Mutating a minibinder against a gene transfer agent family protein

Our target is a gene transfer agent family protein from Hyphomicrobiales.

Here is the target sequence: MARGETTFDWADGEYTFALPLGQVEELQEKVGCGPYSLLRRLQDGTWQQSDIRETLRLGLIGGGQVKPVEAMRLVRAYVDERPLLENVPAATAVILAALVTPENEPQPGGGEAEEATTESPSPTSEASPPPSV

And here is our starting minibinder: QKKEKKKKKLERKIRFLRLILRFAIDQLSFFIRRVRSSDDDDDDDETVRRIISAWRNFIYRLKAQISRVERERRQ

Predicted starting complex, target first:
């Protein structure tokens, strides 16, 4: 199970993004800052082109469904050839997924406290409904 | 067990997508307030309006995705 994995509609389809340790390390090298600083850049408009491009490229690779060559082609077509502002939300979502759900399950917790006892409740719902079966 | 396992996986996916959605709505609200508090329409207004549009488009697609996953979970 990939930590911080998220799947959403992007570009021409549905893609899975994740920043496992190897991808986070390469991302930090490429953008010159850690993930929290990168999130702040994306939010306040001080980002560089590489902040957007590399977050999405490495997220695709880290998501495990897209090979590195294909990730490069996708970012050329849908990031490099398009206005960068279009991809700020997607890049932000990838970083957020890496930062706010560090547990091995997709339970958001801003740490690991939510994972400690139950995996079924959403952040608002202790009523993860019983499986209908 | 296969049906129950699939439903749990979809429930986790929906919870995460809703977290992303909540964050995205907060970001959209932040930028909308920035435009409303700025009377200068000649500085960064066009840039902020473009980022607002990008967040709206992302939120629209995310809501559609959540709906699709919710329908799949009910199967």
């Amino acid at each position: 199970m990939a930590r911080g994995e998220t799947t959403f509609d992007w570009a021409d389809g549905e893609y899975t993004f994740a920043l496992p340790l190897g991808q986070v390390e390469e991302l930090q090298e490429k953008v010159g800052c850690g993930p929290y600083s990168l999130l702040r850049r994306l939010q306040d408009g001080t980002w560089q082109q590489s902040d957007i491009r590399e977050t999405l490229r490495l997220g695709l690779i880290g998501g495990g469904q897209v090979k590195p060559v294909e990730a490069m082609r996708l970012v050329r077509a849908y990031v490099d050839e398009r206005p960068l502002l279009e991809n700020v939300p997607a890049a932000t979502a990838v970083i957020l997924a890496a930062l706010v759900t560090p547990e091995n399950e997709p339970q958001p917790g801003g740490g690991e406290a939510e994972e400690a006892t139950t995996e079924s409740p959403s952040p608002t719902s202790e009523a993860s409904p019983p499986p209908s079966v | 067990q296969k049906k129950e396992k699939k439903k749990k996986k979809l429930e986790r996916k929906i919870r995460f997508l809703r977290l992303i959605l909540r964050f995205a709505i907060d970001q959209l609200s932040f930028f909308i307030r920035r435009v409303r508090s700025s009377d200068d329409d000649d500085d960064d207004d066009e840039t902020v309006r473009r980022i607002i549009s990008a967040w709206r488009n992302f939120i629209y697609r995310l809501k559609a995705q959540i709906s699709r996953v919710e329908r799949e979970r009910r199967q």

Every structure and binding outcome that follows is predicted by computation rather than measured.

We begin with Gln65Glu, in the binder's third helix, where the glutamine hydrogen-bonds to the backbone of target Thr7 and rests against Phe8. The prediction places this variant below the starting design, and no reliable bound arrangement emerges. Glutamate cannot donate a hydrogen bond as glutamine can, and it brings negative charge near the target's Asp9, so either difference could be responsible.

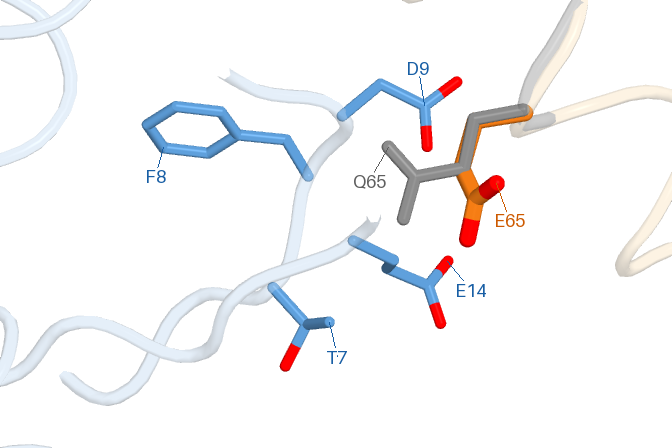
Gln65Glu laid onto the earlier pose, with the old side chain gray, the new one orange, and target Thr7, Phe8, Asp9 and Glu14 blue. These views use one predicted model apiece and draw its polar contacts as dashes; the discussion ignores those that don't recur across predictions.

Next comes Phe30Gln, in the binder's first helix, where the phenylalanine has no lasting contact with the target. This variant is predicted to perform worse than the starting design. Its placement on the target becomes uncertain, and the contacts offer no explanation.

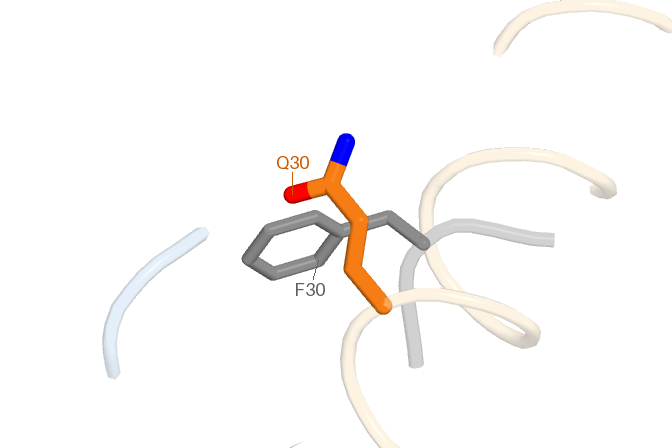
Phe30Gln, with no target residue near enough to show.

Now we take Lys7His, Thr47Asn and Arg68Ile together. Binder Lys7 has no steady partner, Thr47 grazes target Leu85, and Arg68 forms a salt bridge with target Asp9. Grafting these mutations onto the starting design loosens its predicted grip, leaving no dependable pose. Losing the salt bridge is a plausible cause, but we cannot separate it from the other changes.

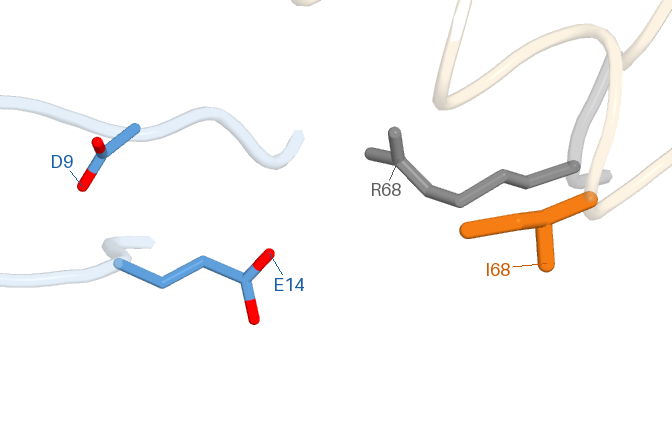
Arg68Ile beside target Asp9 and Glu14.

Lys5Arg changes a residue early in the first helix that makes no steady target contact. It seems from the modelling that this is inconsequential for binding. Arginine keeps the charge and finds no partner either, so we stay with the starting design.

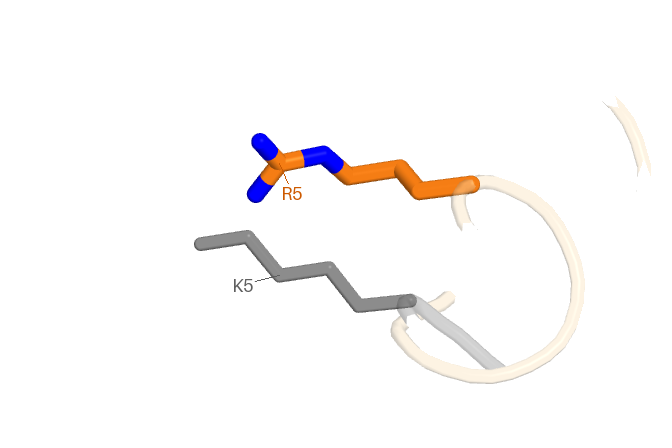
Lys5Arg, with no target residue close enough to draw.

With Arg61Gln we return to the third helix, where the arginine lies against Asp9 on a target strand. Applied to this binder, the mutation yields looser predicted binding, and the complex can no longer be placed with confidence. A reasonable inference is that the acidic Asp9 prefers a positively charged neighbor.

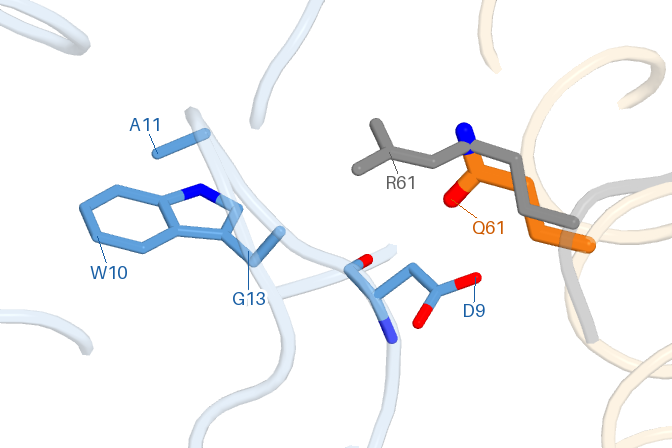
Arg61Gln near target Asp9, Trp10, Ala11 and Gly13.

Lys7Arg revisits a binder lysine with no regular partner on the target. The computed result is level with the starting design, which remains the best design so far. The arginine makes no lasting contact either, as we might expect of a conservative swap outside the interface.

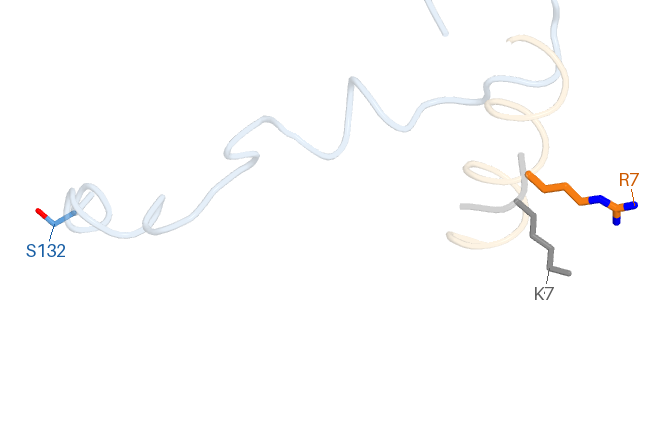
Lys7Arg with target Ser132.

Now consider Phe30Gln, Asp40Pro and Trp55His together. Neither Phe30 nor Asp40, in the binder's second helix, steadily touches the target, while Trp55, in the third, leans on target Pro89 and Thr92. Against the target, this variant is predicted to perform far better than the best design so far, and we carry all three mutations forward.

The binder shifts its position. His55 stays against target Pro89 and hydrogen-bonds to the backbone of Leu85, while binder Gln30 bonds to the backbone of target Gln43. Pro40 has no steady contact. Elsewhere, binder Gln27 gains packing on target Val88 and a hydrogen bond to Thr92, and binder Phe16 reaches target Leu96. In exchange, binder Ile51, Ala54 and Phe58 lose target Val88, Pro89 and Ala93, respectively. Perhaps the smaller ring at 55 lets the helices settle where polar groups can pair up. Still, no single mutation can take the credit, and remember that Phe30Gln alone was unfavorable.

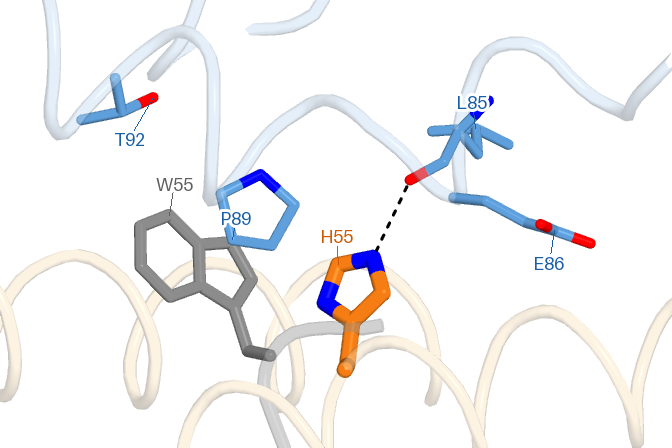
Trp55His among target Leu85, Glu86, Pro89 and Thr92.

On this new background we try Arg61Lys. The arginine now both rests against target Asp9 and forms a salt bridge with it. Grafting in lysine improves the predicted grip, so we keep it. Lys61 still lies against Asp9, although without the salt bridge, so the contacts do not explain the gain. Given the earlier glutamine result, this position may favor a positive charge, with lysine's smaller tip fitting more easily.

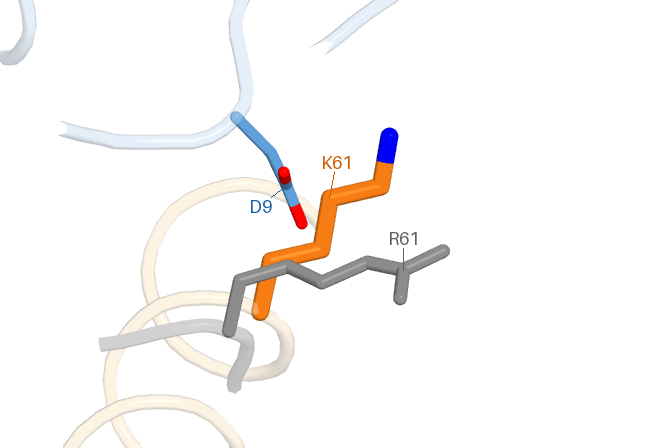
Arg61Lys next to target Asp9.

Phe58Ile alters a third-helix ring that nestles against Phe8 on a target strand and Pro89 and Ala90 on a target helix. In the prediction, this seems strongly unfavorable to binding compared with the best design so far. No convincing pose remains. Probably a shorter, branched side chain cannot span those surfaces as the flat ring does.

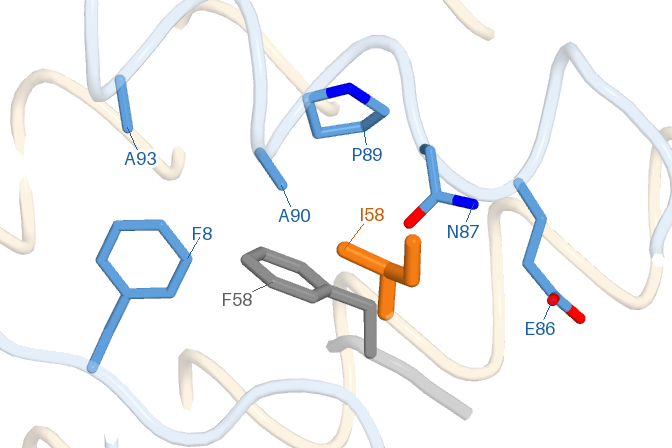
Phe58Ile with nearby target residues, including Phe8, Pro89, Ala90 and Ala93.

Two turns back along that helix is Ile51Met, where the isoleucine touches target Pro83 and Leu85. This mutation yields a much looser predicted binder than the best design so far. Methionine reaches the same residues, but binder His55 loses its hydrogen bond to the backbone of target Leu85. The longer, more flexible side chain may disturb the spacing that this neighboring bond needs.

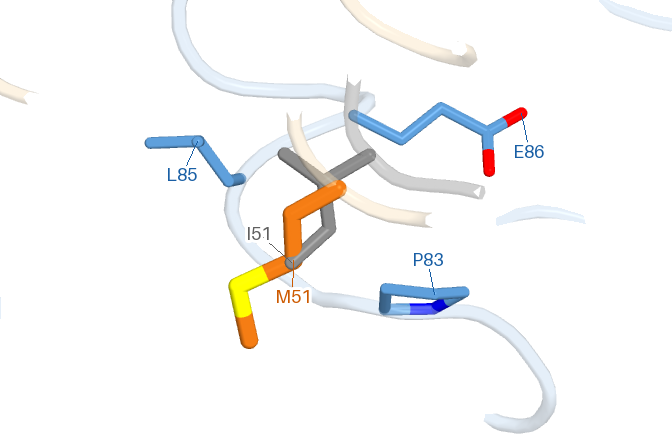
Ile51Met beside target Pro83, Leu85 and Glu86.

Phe58Met puts a different side chain in place of the ring that meets target Phe8, Pro89 and Ala90. The calculation places it far below the best design so far, with no trustworthy bound structure. Methionine is hydrophobic and unbranched, so branching alone is unlikely to explain the isoleucine result. The ring's breadth and rigidity appear to matter.

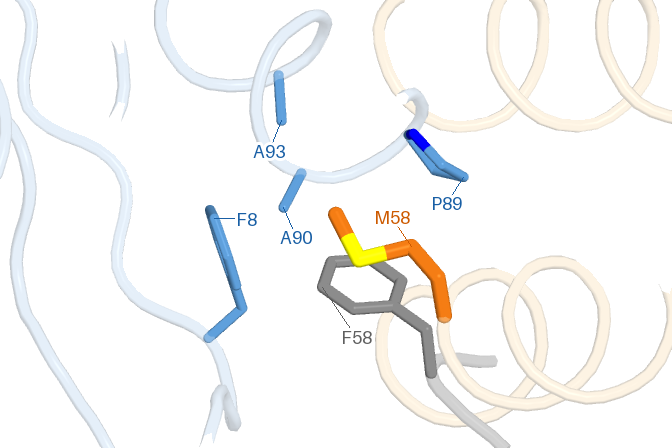
Phe58Met facing target Phe8, Pro89, Ala90 and Ala93.

Our next variant combines Leu17Thr, Leu19Phe and Gln65Tyr. Binder Leu17 has no steady contact, Leu19 sits against target Leu96, and Gln65 hydrogen-bonds to the backbone of target Thr7. This combination is predicted to perform far worse than the best design so far.

Thr17 finds no partner, Phe19 touches target Leu96 and Pro106, and Tyr65 lies against target Glu14 with the backbone bond gone. Binder Phe58 regains target Ala93, while binder Phe16 loses Leu96. The missing hydrogen bond would fit with the Gln65Glu result, though the other mutations could contribute.

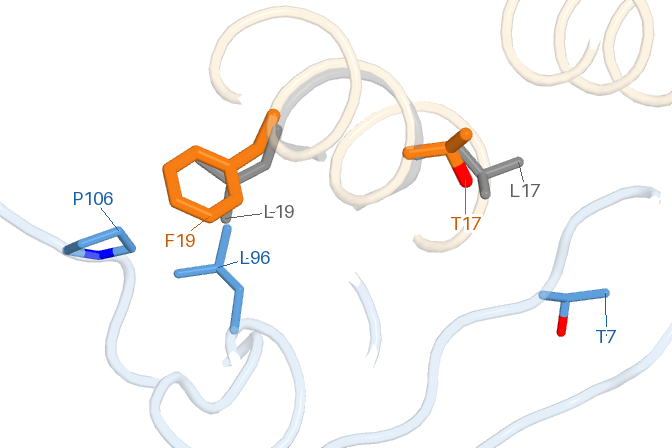
Leu19Phe and Leu17Thr, with the old binder laid onto the new pose, near target Thr7, Leu96 and Pro106.

We turn to Gln30Asp. In the model of the current design, this glutamine only brushes target Gln43. Grafting in aspartate leaves the predicted grip about unchanged, and we retain glutamine. Asp30 makes no steady contact, which suggests that touching Gln43 from here contributes little.

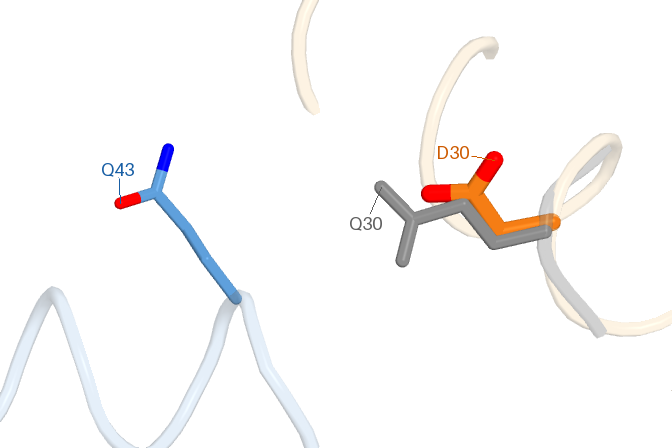
Gln30Asp near target Gln43.

Leu17Trp enlarges a first-helix residue that has no consistent target contact. Placed in the best design so far, it seems unfavorable to predicted binding. The tryptophan just skims target Thr6 and Thr7, and the binder moves. Its bulk may nudge the interface out of position without adding useful packing.

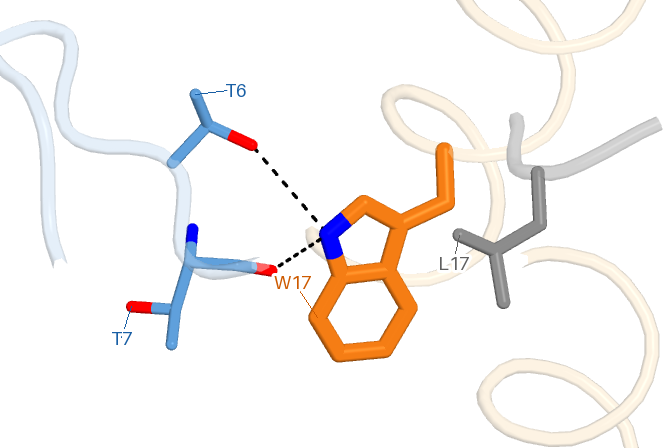
Leu17Trp alongside target Thr6 and Thr7.

Now take Gln27Ile, Ile51His and Phe58Leu together. Gln27 contacts target Val88 and hydrogen-bonds to Thr92, Ile51 meets target Pro83 and Leu85, and Phe58 covers target Phe8, Pro89 and Ala90. Applied to the best design so far, these mutations yield a far looser predicted binder, whose position on the target is unresolved. They remove a hydrogen-bonding group, put a polar ring against a hydrophobic patch and take away an aromatic face, and any of those might account for the loss.

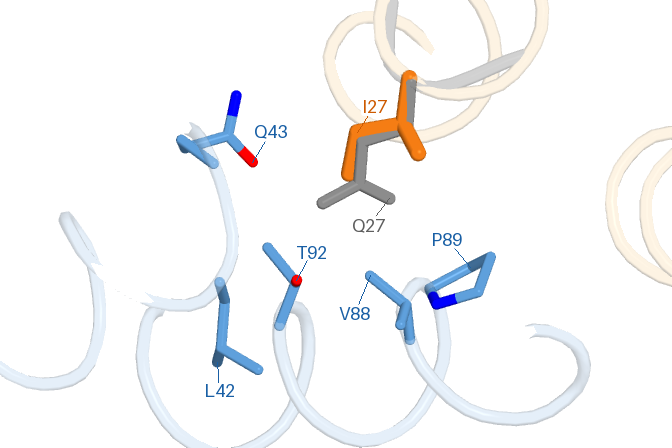
Gln27Ile laid onto the earlier pose, among target Leu42, Gln43, Val88, Pro89 and Thr92.

Phe16Leu changes a first-helix ring that lies on Leu96, Ala97 and Val100 of a target helix. The prediction places it above the best design so far, and we carry it forward. Leucine keeps Ala97 and Val100 but gives up Leu96, so added contact is not the explanation. Perhaps the smaller side chain fits more comfortably between the helices.

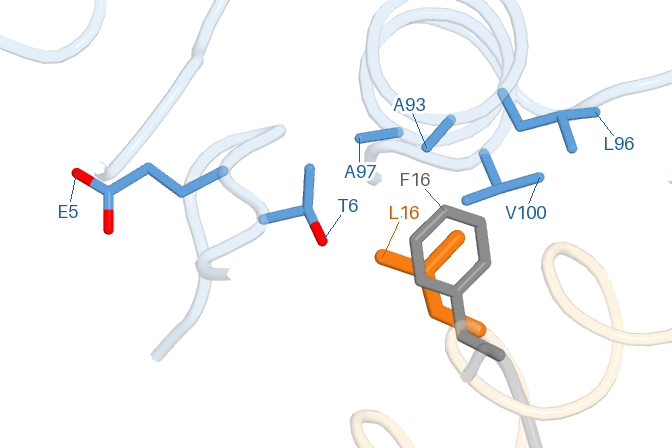
Phe16Leu with target Glu5, Thr6, Ala93, Leu96, Ala97 and Val100.

Lys8Arg replaces another first-helix lysine without a steady partner. This variant is predicted to perform on par with the best design so far, so lysine stays. Arg8 makes no lasting contact. Farther away, binder Thr47 picks up target Pro83, and binder Arg50 is no longer close to the like-charged target Arg82, with no evident net benefit.

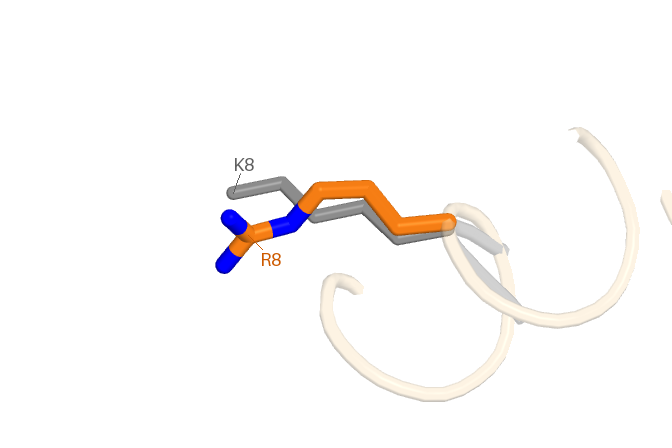
Lys8Arg, with the old binder laid onto the new pose and no target residue near enough to show.

The best design overall therefore carries Phe16Leu, Phe30Gln, Asp40Pro, Trp55His and Arg61Lys. It is predicted to bind far better than the starting design, and its interface is modelled with confidence.

Here is its sequence: QKKEKKKKKLERKIRLLRLILRFAIDQLSQFIRRVRSSDPDDDDDETVRRIISAHRNFIYKLKAQISRVERERRQ

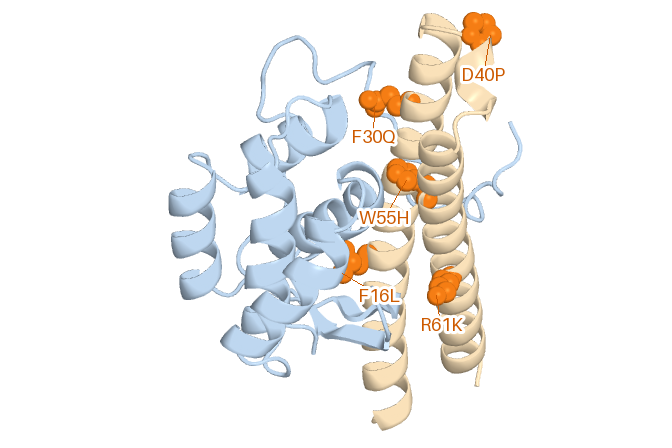
The whole final complex, with the target pale blue, the binder pale orange and the side chains that differ from the start as orange spheres.

So what does this target want? Along the binder's first helix, the predictions favor a hydrophobic face. Leu16, preferred over phenylalanine, meets target Ala97 and Val100, while binder Leu19, Ile20 and Phe23 gather around target Leu96, and binder Phe31 rests on target Leu85. Positions 20, 23 and 31 were never varied, so their role is inferred from contacts alone. On the third helix, the predictions favor isoleucine at 51 against target Pro83 and Leu85, and a phenylalanine ring at 58 across target Phe8, Pro89 and Ala90.

Around that packing, the favored design has side chains that can hydrogen-bond: Gln27 to target Thr92, His55 to the target backbone at Leu85, and Gln65 to the target backbone at Thr7. His55 arrived with Gln30 and Pro40, so its individual worth is unknown, and the bond from Gln30 to target Gln43 appears dispensable. Beside target Asp9, the predictions favor a positive residue at 61, with lysine ahead of arginine.

They argue against aliphatic replacements at 58, methionine at 51, glutamate at 65 and tryptophan's bulk at 17, and show little to gain from swapping lysine for arginine at 5, 7 or 8. Above all, they favor matching shape as well as chemistry, because on this target one hydrophobic side chain is often a poor substitute for another.